# Minibinder recognition of a plant importin N-terminal domain-containing protein

The target is an importin N-terminal domain-containing protein from Euphyllophyta.

Target sequence: MAFSSADLLAVCGLLEKALSQDESLRKPAESALTAGENNPGFCSLLLEIMASKDINVNSSARWLASVYLKNNINHCWRVRRDSPVTDEEKSYVRNKLLDLIREENSQIAVQLALVICKIARFDYPKEW

Starting minibinder: SESELQKLIEKLFKSGLLSLPYEVVKELKKRGELDGDGEAKKIAEDFEKAYKELEADKSKEAFDKFVDALEKVGDNPLLLRLFQRILQ

Computed backbone of the complex, before any changes:
């Protein structure tokens, strides 16, 4: 499961625009972020942003990444047809989340706990 | 199996991941930060109860209730802003 540094920067840029009070920046960014869940790898990318320790990714962007990640999971995790989230990506996300427990950053604790718990509700007992 | 879910829940408690939101809610209530918002206060109180029930009984039922309560915390704008402020 892979995404480029360019993909990361592009989505970070969208998250920053979605946080803007300027509707001409915010609405197109929100639309792009919502449509992004149709792209394979988007779930993994949002997770990487949420968990980022990069000083250029502010806490509001990390939080918003977690919101879109949670929504992506709600919409796509159990979708049988046309699902953009492959079994390979699900395995990657589950393993990454378990690693993040050990590296817990208190600033993302609520978001991390919620994402882990929601996936566990979909996957338990068979897949996790 | 249910024992695998219990292992995950135990790991989450041991890491402090679940207790941290609980302690923040208790601190917000102590500071009176929720007194002006009945919805946020109820969500926080429901979360505290669900946390304690899960802590006491790591069943699937308690887990499901906890997740529902946690999601309401994460979806409430006031609670989320207050969490970010305390945790920064």
């Amino acid at each position: 499961m892979a995404f480029s540094s360019a993909d990361l920067l592009a989505v970070c840029g969208l998250l920053e625009k979605a946080l803007s009070q300027d509707e001409s920046l915010r609405k197109p960014a929100e639309s792009a972020l919502t449509a992004g869940e149709n792209n394979p790898g988007f779930c993994s990318l949002l997770l990487e942003i949420m968990a980022s320790k990069d000083i250029n990714v502010n806490s509001s962007a990390r939080w918003l990444a977690s919101v879109y990640l949670k929504n992506n999971i709600n919409h796509c995790w159990r979708v049988r047809r046309d699902s953009p989230v492959t079994d390979e990506e699900k395995s990657y996300v589950r393993n990454k989340l378990l690693d993040l427990i050990r590296e817990e950053n208190s600033q993302i604790a609520v978001q991390l706990a919620l994402v882990i718990c929601k996936i566990a509700r979909f996957d338990y007992p068979k897949e996790w | 199996s249910e024992s695998e879910l219990q292992k995950l829940i135990e790991k989450l408690f041991k890491s402090g991941l679940l207790s941290l939101p609980y302690e923040v809610v208790k601190e917000l209530k102590k500071r009176g930060e929720l007194d002006g918002d009945g919805e946020a206060k109820k969500i926080a109180e429901d979360f505290e109860k669900a946390y304690k029930e899960l802590e006491a009984d790591k069943s699937k039922e308690a887990f499901d209730k906890f997740v529902d309560a946690l999601e309401k915390v994460g979806d409430n704008p006031l609670l989320l802003r207050l969490f970010q402020r305390i945790l920064q």

All structures and outcomes here are computed predictions, untested by experiment.

## 1. Positions 17 and 70

The binder mutations p.Leu17Ala and p.Leu70Val score far below the starting design, which serves as the baseline. Originally, Leu17 rests against the target's Ala109, Leu112 and Ala113, while Leu70 covers its Ala113 and Leu114. The mutant has no reliable predicted placement. Shortening both leucines probably leaves this nonpolar helical surface underfilled.

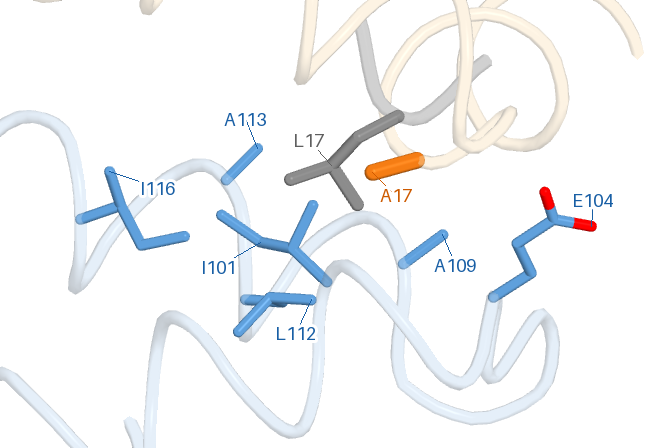
The p.Leu17Ala site near Ala109, Leu112 and Ala113, with the old side chain gray, the new one orange and target residues blue. The close-ups each come from a single predicted structure, whose polar contacts are dashed; only those that persist from model to model count as bonds in the text.

## 2. Positions 5, 63 and 70

For p.Leu5Ile, p.Phe63Trp and p.Leu70Pro, the predicted effect is strongly negative. In the baseline, Leu5 meets the target's Tyr124, and Phe63 lies against its Cys117, Ala120 and Arg121. No convincing complex emerges after mutation. Proline, which lacks a backbone amide hydrogen, may disrupt the binder's fourth helix, although the other substitutions could also contribute.

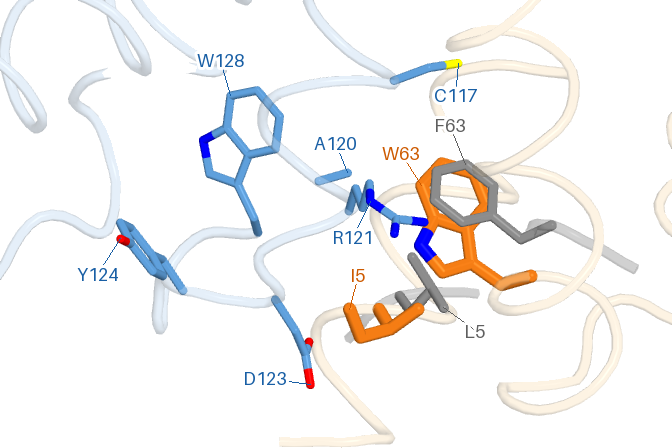
Mutations p.Phe63Trp and p.Leu5Ile, with target Cys117, Ala120, Arg121 and Tyr124.

## 3. Positions 17, 70 and 87

A design combining p.Leu17Val, p.Leu70Asp and p.Leu87Gly falls far below the baseline. Its position on the target is uncertain. Aspartate brings a charge to where leucine covered target Ala113 and Leu114, a potentially costly place to shed water. Valine shortens the reach toward target Leu112, and glycine removes the side chain that touched target Ser106.

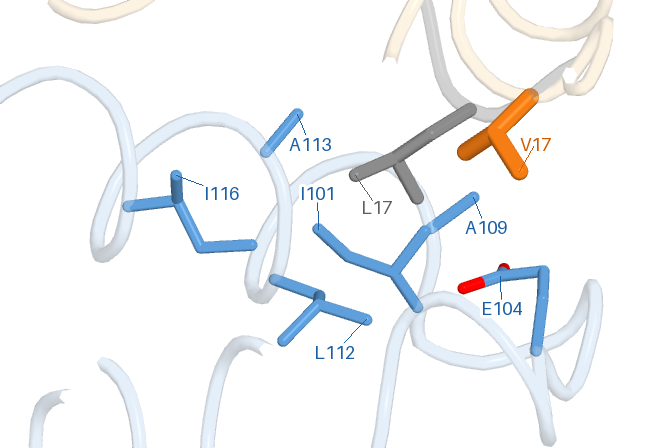
The p.Leu17Val variant overlaid on the earlier pose, near target Ala109, Leu112 and Ala113.

## 4. Positions 15, 63 and 83

Together, p.Ser15Glu, p.Phe63Met and p.Phe83Leu have a large negative predicted effect. No dependable binding arrangement is found. The binder gives up aromatic rings facing target Cys117 and Val110, and acquires a charge where Ser15 only grazed target Ile101. Methionine and leucine remain hydrophobic, but may not reproduce the broad, flat surface of phenylalanine.

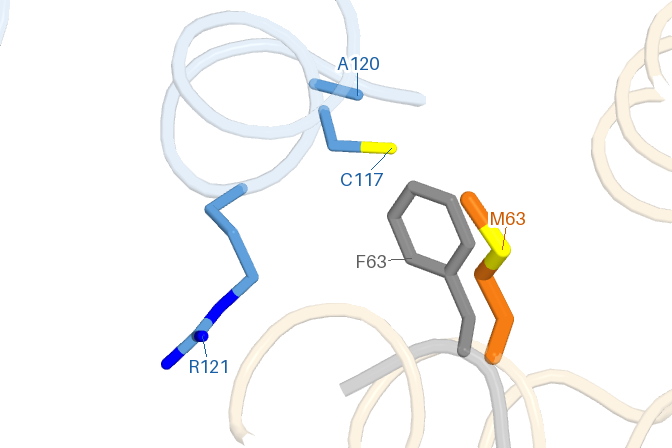
The p.Phe63Met mutation beside target Cys117, Ala120 and Arg121.

## 5. Positions 20 and 80

With p.Leu20Tyr and p.Leu80Arg, the design scores below the baseline. Tyr20 keeps the leucine's contacts with target Ser106 and Ala109, and Arg80 still lies against target Trp63. The binder's Leu87 even gains contact with target Gln107. These contacts do not explain the decline.

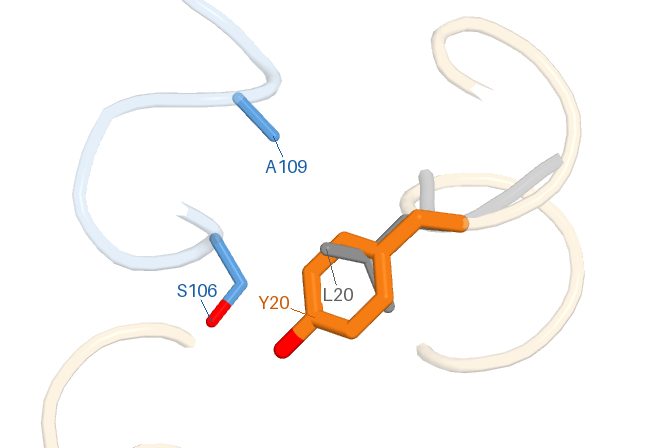
The p.Leu20Tyr mutation next to target Ser106 and Ala109.

## 6. Positions 67, 71 and 80

The predicted effect of p.Val67Ile, p.Glu71Arg and p.Leu80Lys is strongly negative. The baseline's Glu71 forms a salt bridge with target Lys118, so reversing its charge plausibly turns attraction into repulsion. The mutations also add bulk beside target Cys117 and Arg121 and a charge beside target Trp63. With no trustworthy model of the complex, their contributions remain unresolved.

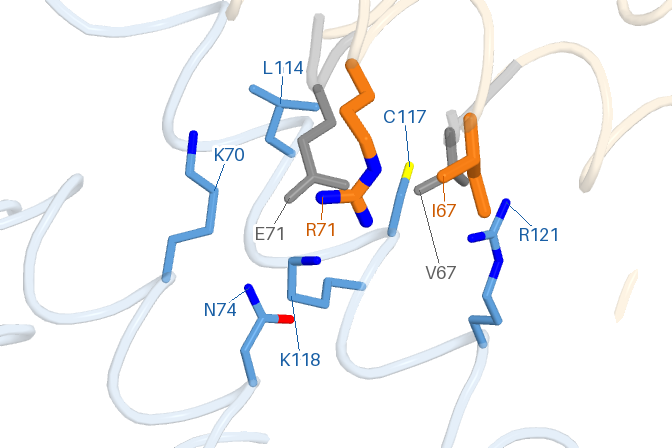
Mutations p.Val67Ile and p.Glu71Arg, with target Lys70, Cys117, Lys118 and Arg121.

## 7. Positions 15, 20 and 71

Introducing p.Ser15Glu, p.Leu20Phe and p.Glu71Ala yields a design that scores far below the baseline. It cannot be placed on the target with confidence. Alanine cannot maintain the salt bridge to target Lys118, which is one possible cause. The rigid ring near target Ser106 and Ala109, or the acid near target Ile101, may also fit poorly.

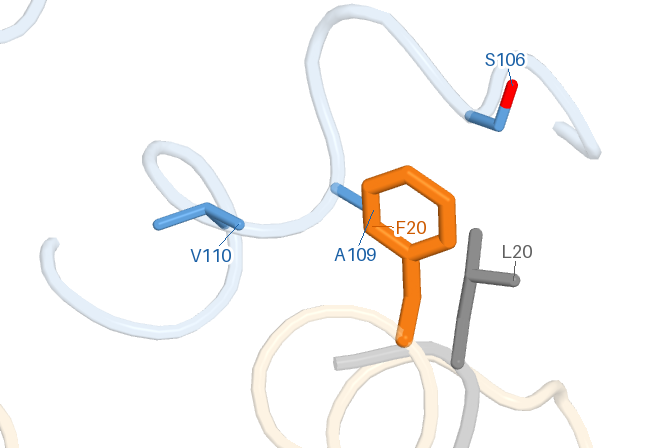
The p.Leu20Phe mutation near target Ser106, Ala109 and Val110.

## 8. Positions 70 and 71

The pair p.Leu70Phe and p.Glu71Asp scores above the baseline and replaces it. Phe70 retains the contacts with target Ala113 and Leu114 and extends to Val110. Asp71 leaves target Leu114 but keeps the salt bridge to Lys118 and adds another to the target's Lys70.

Elsewhere, binder Lys11 and Leu17 gain target Ile101, and Leu20 reaches target Val110, while Leu17 loses target Ala113 and Leu80 loses target Trp63. Fuller nonpolar coverage and better charge pairing are both plausible benefits, but neither mutation is examined alone.

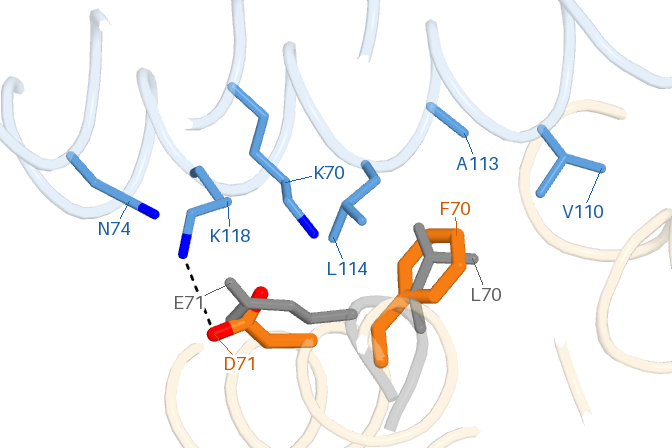
Mutations p.Glu71Asp and p.Leu70Phe among target Lys70, Val110, Ala113, Leu114 and Lys118.

## 9. Positions 5, 67 and 84

Against the new baseline, p.Leu5Ile, p.Val67Asp and p.Gln84Val have a large negative predicted effect. Ile5 still touches target Tyr124. Asp67 forms salt bridges with target Lys118 and Arg121 but abandons Cys117. Val84 preserves a backbone hydrogen bond to target Gln107 while losing contact with Trp63. The added ion pairs apparently fail to compensate for the lost packing.

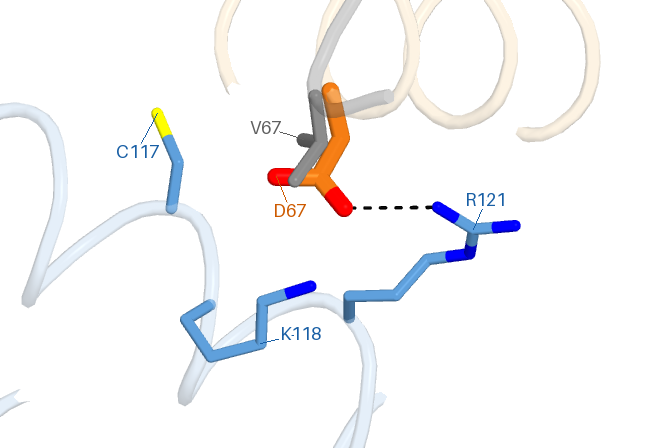
The p.Val67Asp mutation beside target Cys117, Lys118 and Arg121.

## 10. Positions 4, 74 and 87

The design bearing p.Glu4Met, p.Gly74Leu and p.Leu87Asn scores below the baseline. Position 4 exchanges contact with target Tyr124 for a glancing one with Trp128, while Leu74 now packs against target Val110 and Leu114. Asn87 hydrogen-bonds to target Asn105 and Gln107 but loses the leucine's contacts with Ser106 and Val110. Nonpolar coverage there may be worth more than the new bonds.

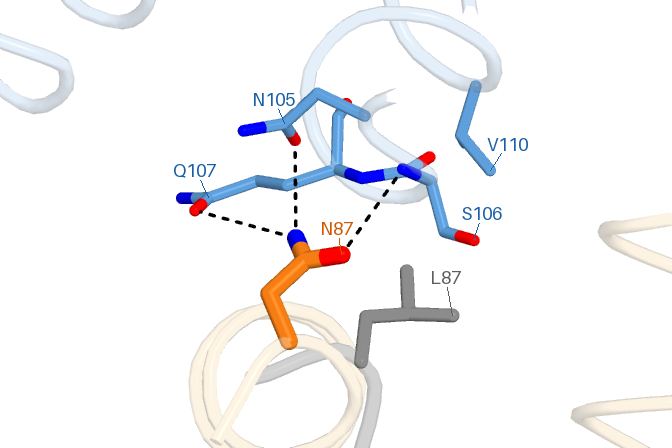
The p.Leu87Asn mutation with target Asn105, Ser106, Gln107 and Val110.

## 11. Positions 63 and 75

For p.Phe63Val with p.Asp75Met, the predicted effect is negative. Val63 makes no persistent contact where the ring covered target Cys117, Ala120 and Arg121. Met75 forfeits the salt bridge to target Lys70 and merely brushes Lys118. Binder Val67 also loses target Cys117. New contacts from the binder's first helix to target Ile116 and Trp128 seem insufficient to offset these losses.

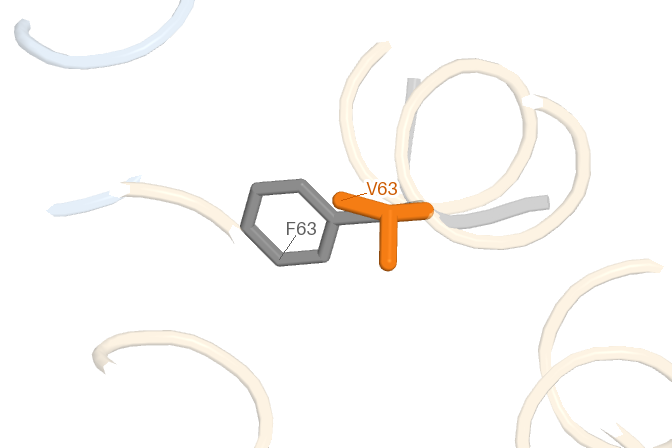
The p.Phe63Val site, with the old binder overlaid on the new pose and no target residue close enough to draw.

## 12. Positions 8, 18 and 67

Combining p.Leu8Lys, p.Leu18Arg and p.Val67Ile puts the design far below the baseline. The binder shifts on the target. Lys8 loses the leucine's contact with target Tyr124, Arg18 finds no lasting partner, and Ile67 keeps target Cys117 but not Lys118 or Arg121. Binder Leu12 and Pro21 also part from target Ile116 and Val110, respectively. Replacing leucines with charged residues may disturb the binder's own packing as well as the interface.

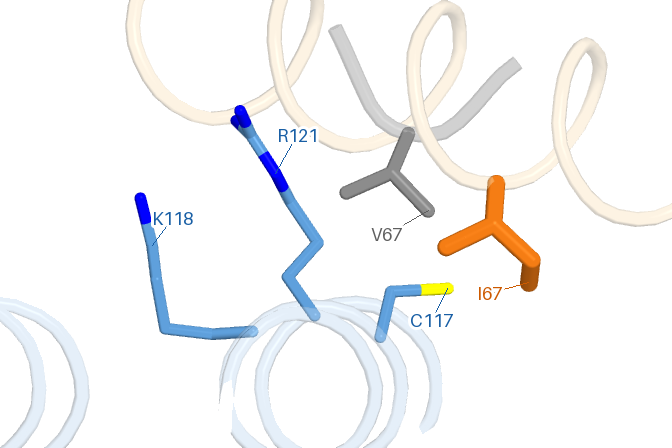
The p.Val67Ile mutation near target Cys117, Lys118 and Arg121.

## 13. Positions 15, 63 and 64

The mutations p.Ser15Ile, p.Phe63Tyr and p.Asp64Asn have a strongly negative predicted effect. Ile15 and Asn64 preserve contacts with target Ile101 and Arg121, respectively. Tyr63 hydrogen-bonds to the backbone of target Cys117 but loses Ala120, and binder Leu12 separates from target Ile101 and Ile116. Accommodating the hydroxyl or the larger residue at 15 may loosen neighbouring packing.

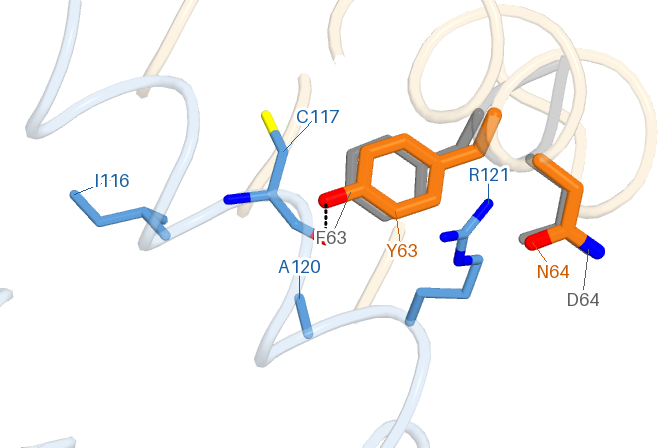
Mutations p.Phe63Tyr and p.Asp64Asn beside target Ile116, Cys117, Ala120 and Arg121.

## 14. Positions 17 and 18

A design with p.Leu17Phe and p.Leu18Tyr scores far below the baseline. No credible placement results. Leu17 had fitted against target Ile101 and Ala109, while Leu18 only skimmed target Ala113 and Cys117, and adjacent rings may crowd this space. Given the earlier alanine and valine designs, position 17 appears to need leucine's particular size and shape.

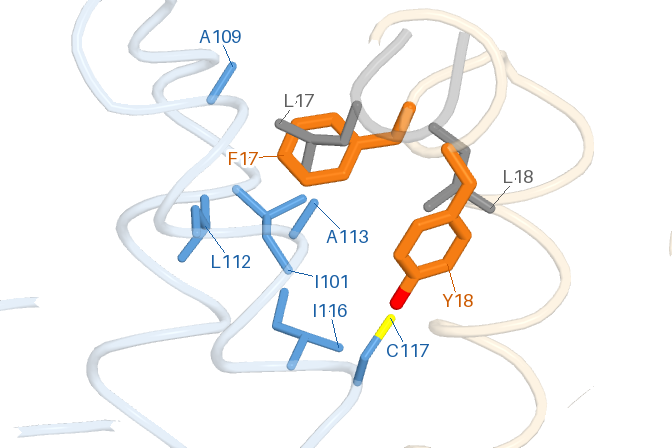
Mutations p.Leu17Phe and p.Leu18Tyr near target Ile101, Ala109, Ala113 and Cys117.

## 15. Positions 21, 66 and 70

With p.Pro21Ile, p.Phe66Met and p.Phe70Tyr, the predicted effect is strongly negative. The modelled complex is too uncertain to interpret. Tyrosine would bring a hydroxyl toward the nonpolar target residues Val110, Ala113 and Leu114. Replacing Pro21, which contacts target Val110, or Phe66, which lies at the fringe of target Cys117, could also alter the binder's shape.

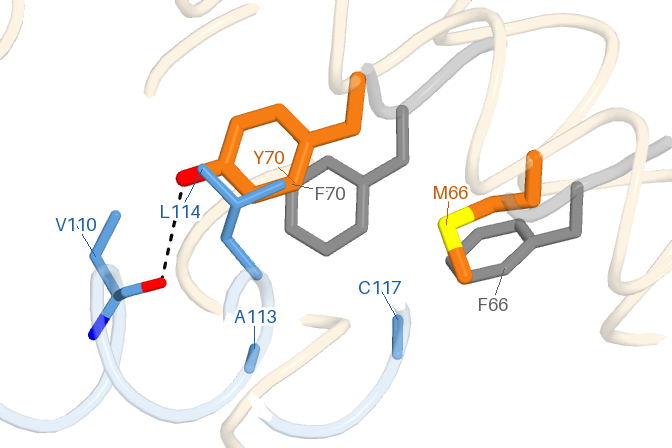
Mutations p.Phe70Tyr and p.Phe66Met with target Val110, Ala113, Leu114 and Cys117.

## 16. Positions 4, 12 and 71

The combination of p.Glu4Asp, p.Leu12Ile and p.Asp71Thr scores below the baseline. Asp4 stays against target Tyr124, while Ile12 keeps target Ile116 but loses Ile101. Thr71 offers a hydrogen bond to target Lys118 in place of salt bridges to Lys70 and Lys118. A neutral hydroxyl is probably a poorer partner for these lysines than a carboxylate.

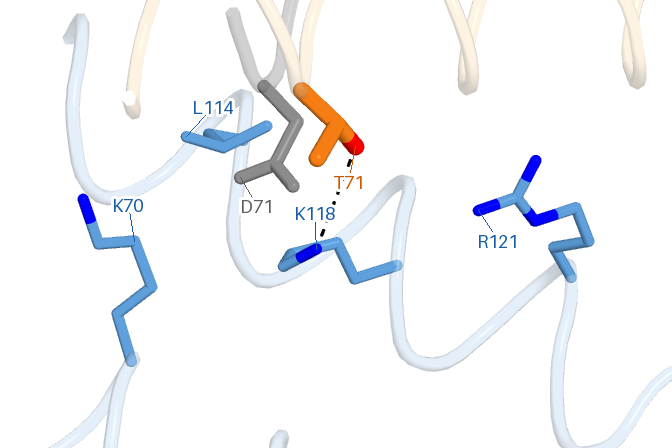
The p.Asp71Thr mutation near target Lys70, Leu114 and Lys118.

## 17. Positions 4, 70 and 71

Mutations p.Glu4Ile, p.Phe70Trp and p.Asp71Lys together produce a large negative predicted effect. The design finds no well-defined position on the target. Lys71 would face like charges on target Lys70 and Lys118, and tryptophan may be too large for the site over target Val110, Ala113 and Leu114. The role of Ile4, near target Tyr124, is unclear.

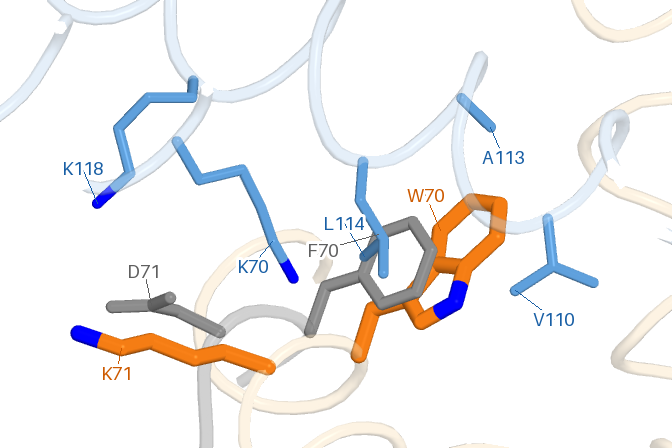
Mutations p.Phe70Trp and p.Asp71Lys among target Lys70, Val110, Ala113, Leu114 and Lys118.

## 18. Positions 4, 20 and 68

For p.Glu4Tyr, p.Leu20Lys and p.Asp68Thr, the predicted effect is positive, and this design becomes the baseline. Tyr4 leaves target Tyr124 and lightly touches Trp128. Lys20 lies against target Ala109 instead of Ser106 and Val110. Thr68 replaces a salt bridge to target Arg121 with a hydrogen bond.

Meanwhile, binder Leu8 moves from target Tyr124 to Ile116 and Trp128, binder Lys60 reaches Tyr124, and Asp71 loses its bridge to target Lys70. The mutated residues' own contacts do not readily explain the gain, which may arise from this wider rearrangement.

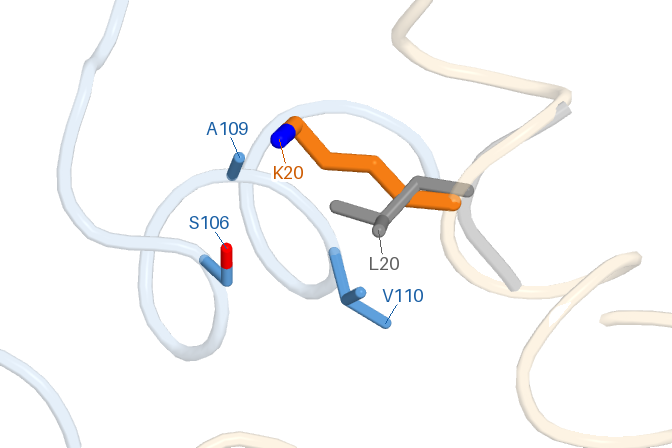
The p.Leu20Lys mutation beside target Ser106, Ala109 and Val110.

## 19. Positions 55, 62 and 84

Adding p.Glu55Lys, p.Ala62Asn and p.Gln84Asn gives a design that scores above the baseline and is carried forward. Positions 55 and 62 make no sustained target contact before or after. Asn84 retains the packing against target Trp63 and the backbone hydrogen bond to Gln107, and adds hydrogen bonds to both residues. Binder Leu8 loses target Ile116 and Trp128. The shorter amide may be better placed for bonding, though indirect effects of the other mutations cannot be excluded.

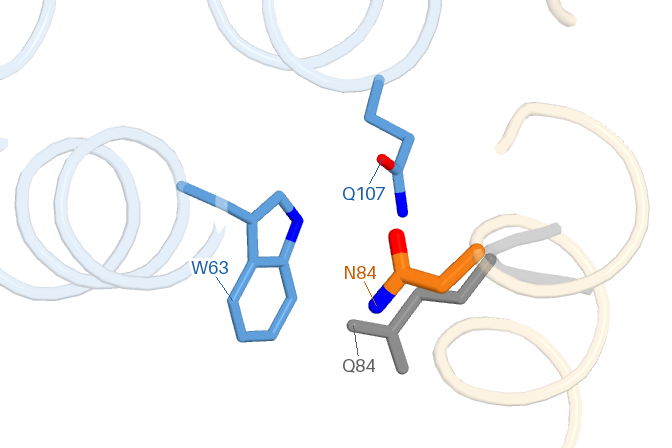
The p.Gln84Asn mutation with target Trp63 and Gln107.

## The resulting binder

Design 19 is the best overall, scoring far above the starting design with a confidently predicted interface. It carries p.Leu70Phe and p.Glu71Asp from design 8, p.Glu4Tyr, p.Leu20Lys and p.Asp68Thr from design 18, and its own p.Glu55Lys, p.Ala62Asn and p.Gln84Asn.

Final sequence: SESYLQKLIEKLFKSGLLSKPYEVVKELKKRGELDGDGEAKKIAEDFEKAYKELKADKSKENFDKFVTAFDKVGDNPLLLRLFNRILQ

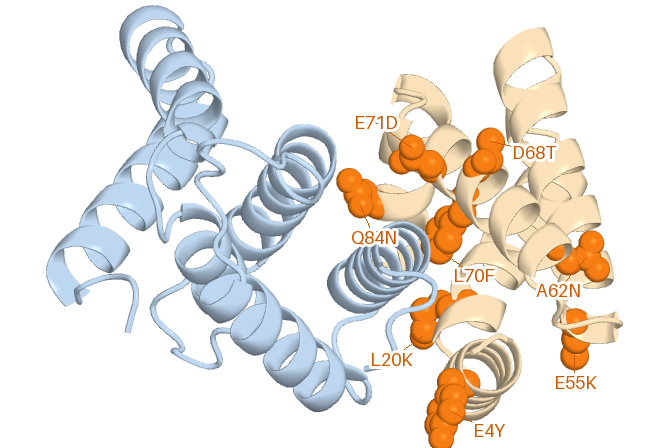
The final complex, with the target pale blue, the binder pale orange and side chains that differ from the start shown as orange spheres.

## What the predictions favor

The predictions favor closely fitted nonpolar side chains along the target helix running from Ser106 to Arg121. Binder Phe70 covers target Val110, Ala113 and Leu114, while Phe63 and Val67 cover the region around Cys117 and Arg121. Binder Leu17 meets target Ile101, Ala109 and Leu112, Leu12 meets Ile116, and Pro21, Phe83 and Leu87 gather around Val110. At the edges, binder Leu5 and Leu80 rest against target Tyr124 and Trp63, respectively.

Around this core, the models favor acids at binder positions 71 and 75, facing target Lys118 and Lys70, and a short amide at 84 for target Trp63 and Gln107. In the final model, binder Lys20 and Thr68 hydrogen-bond to target Ser106 and Arg121, respectively, and Tyr4 lies against target Glu127.

The predictions discourage positive or neutral residues at binder position 71, departures from phenylalanine at 63 and 70, resizing Leu17 or Val67, and trading nonpolar packing for extra polar bonds. Because every design changes several residues, these preferences are inferences from combinations of mutations.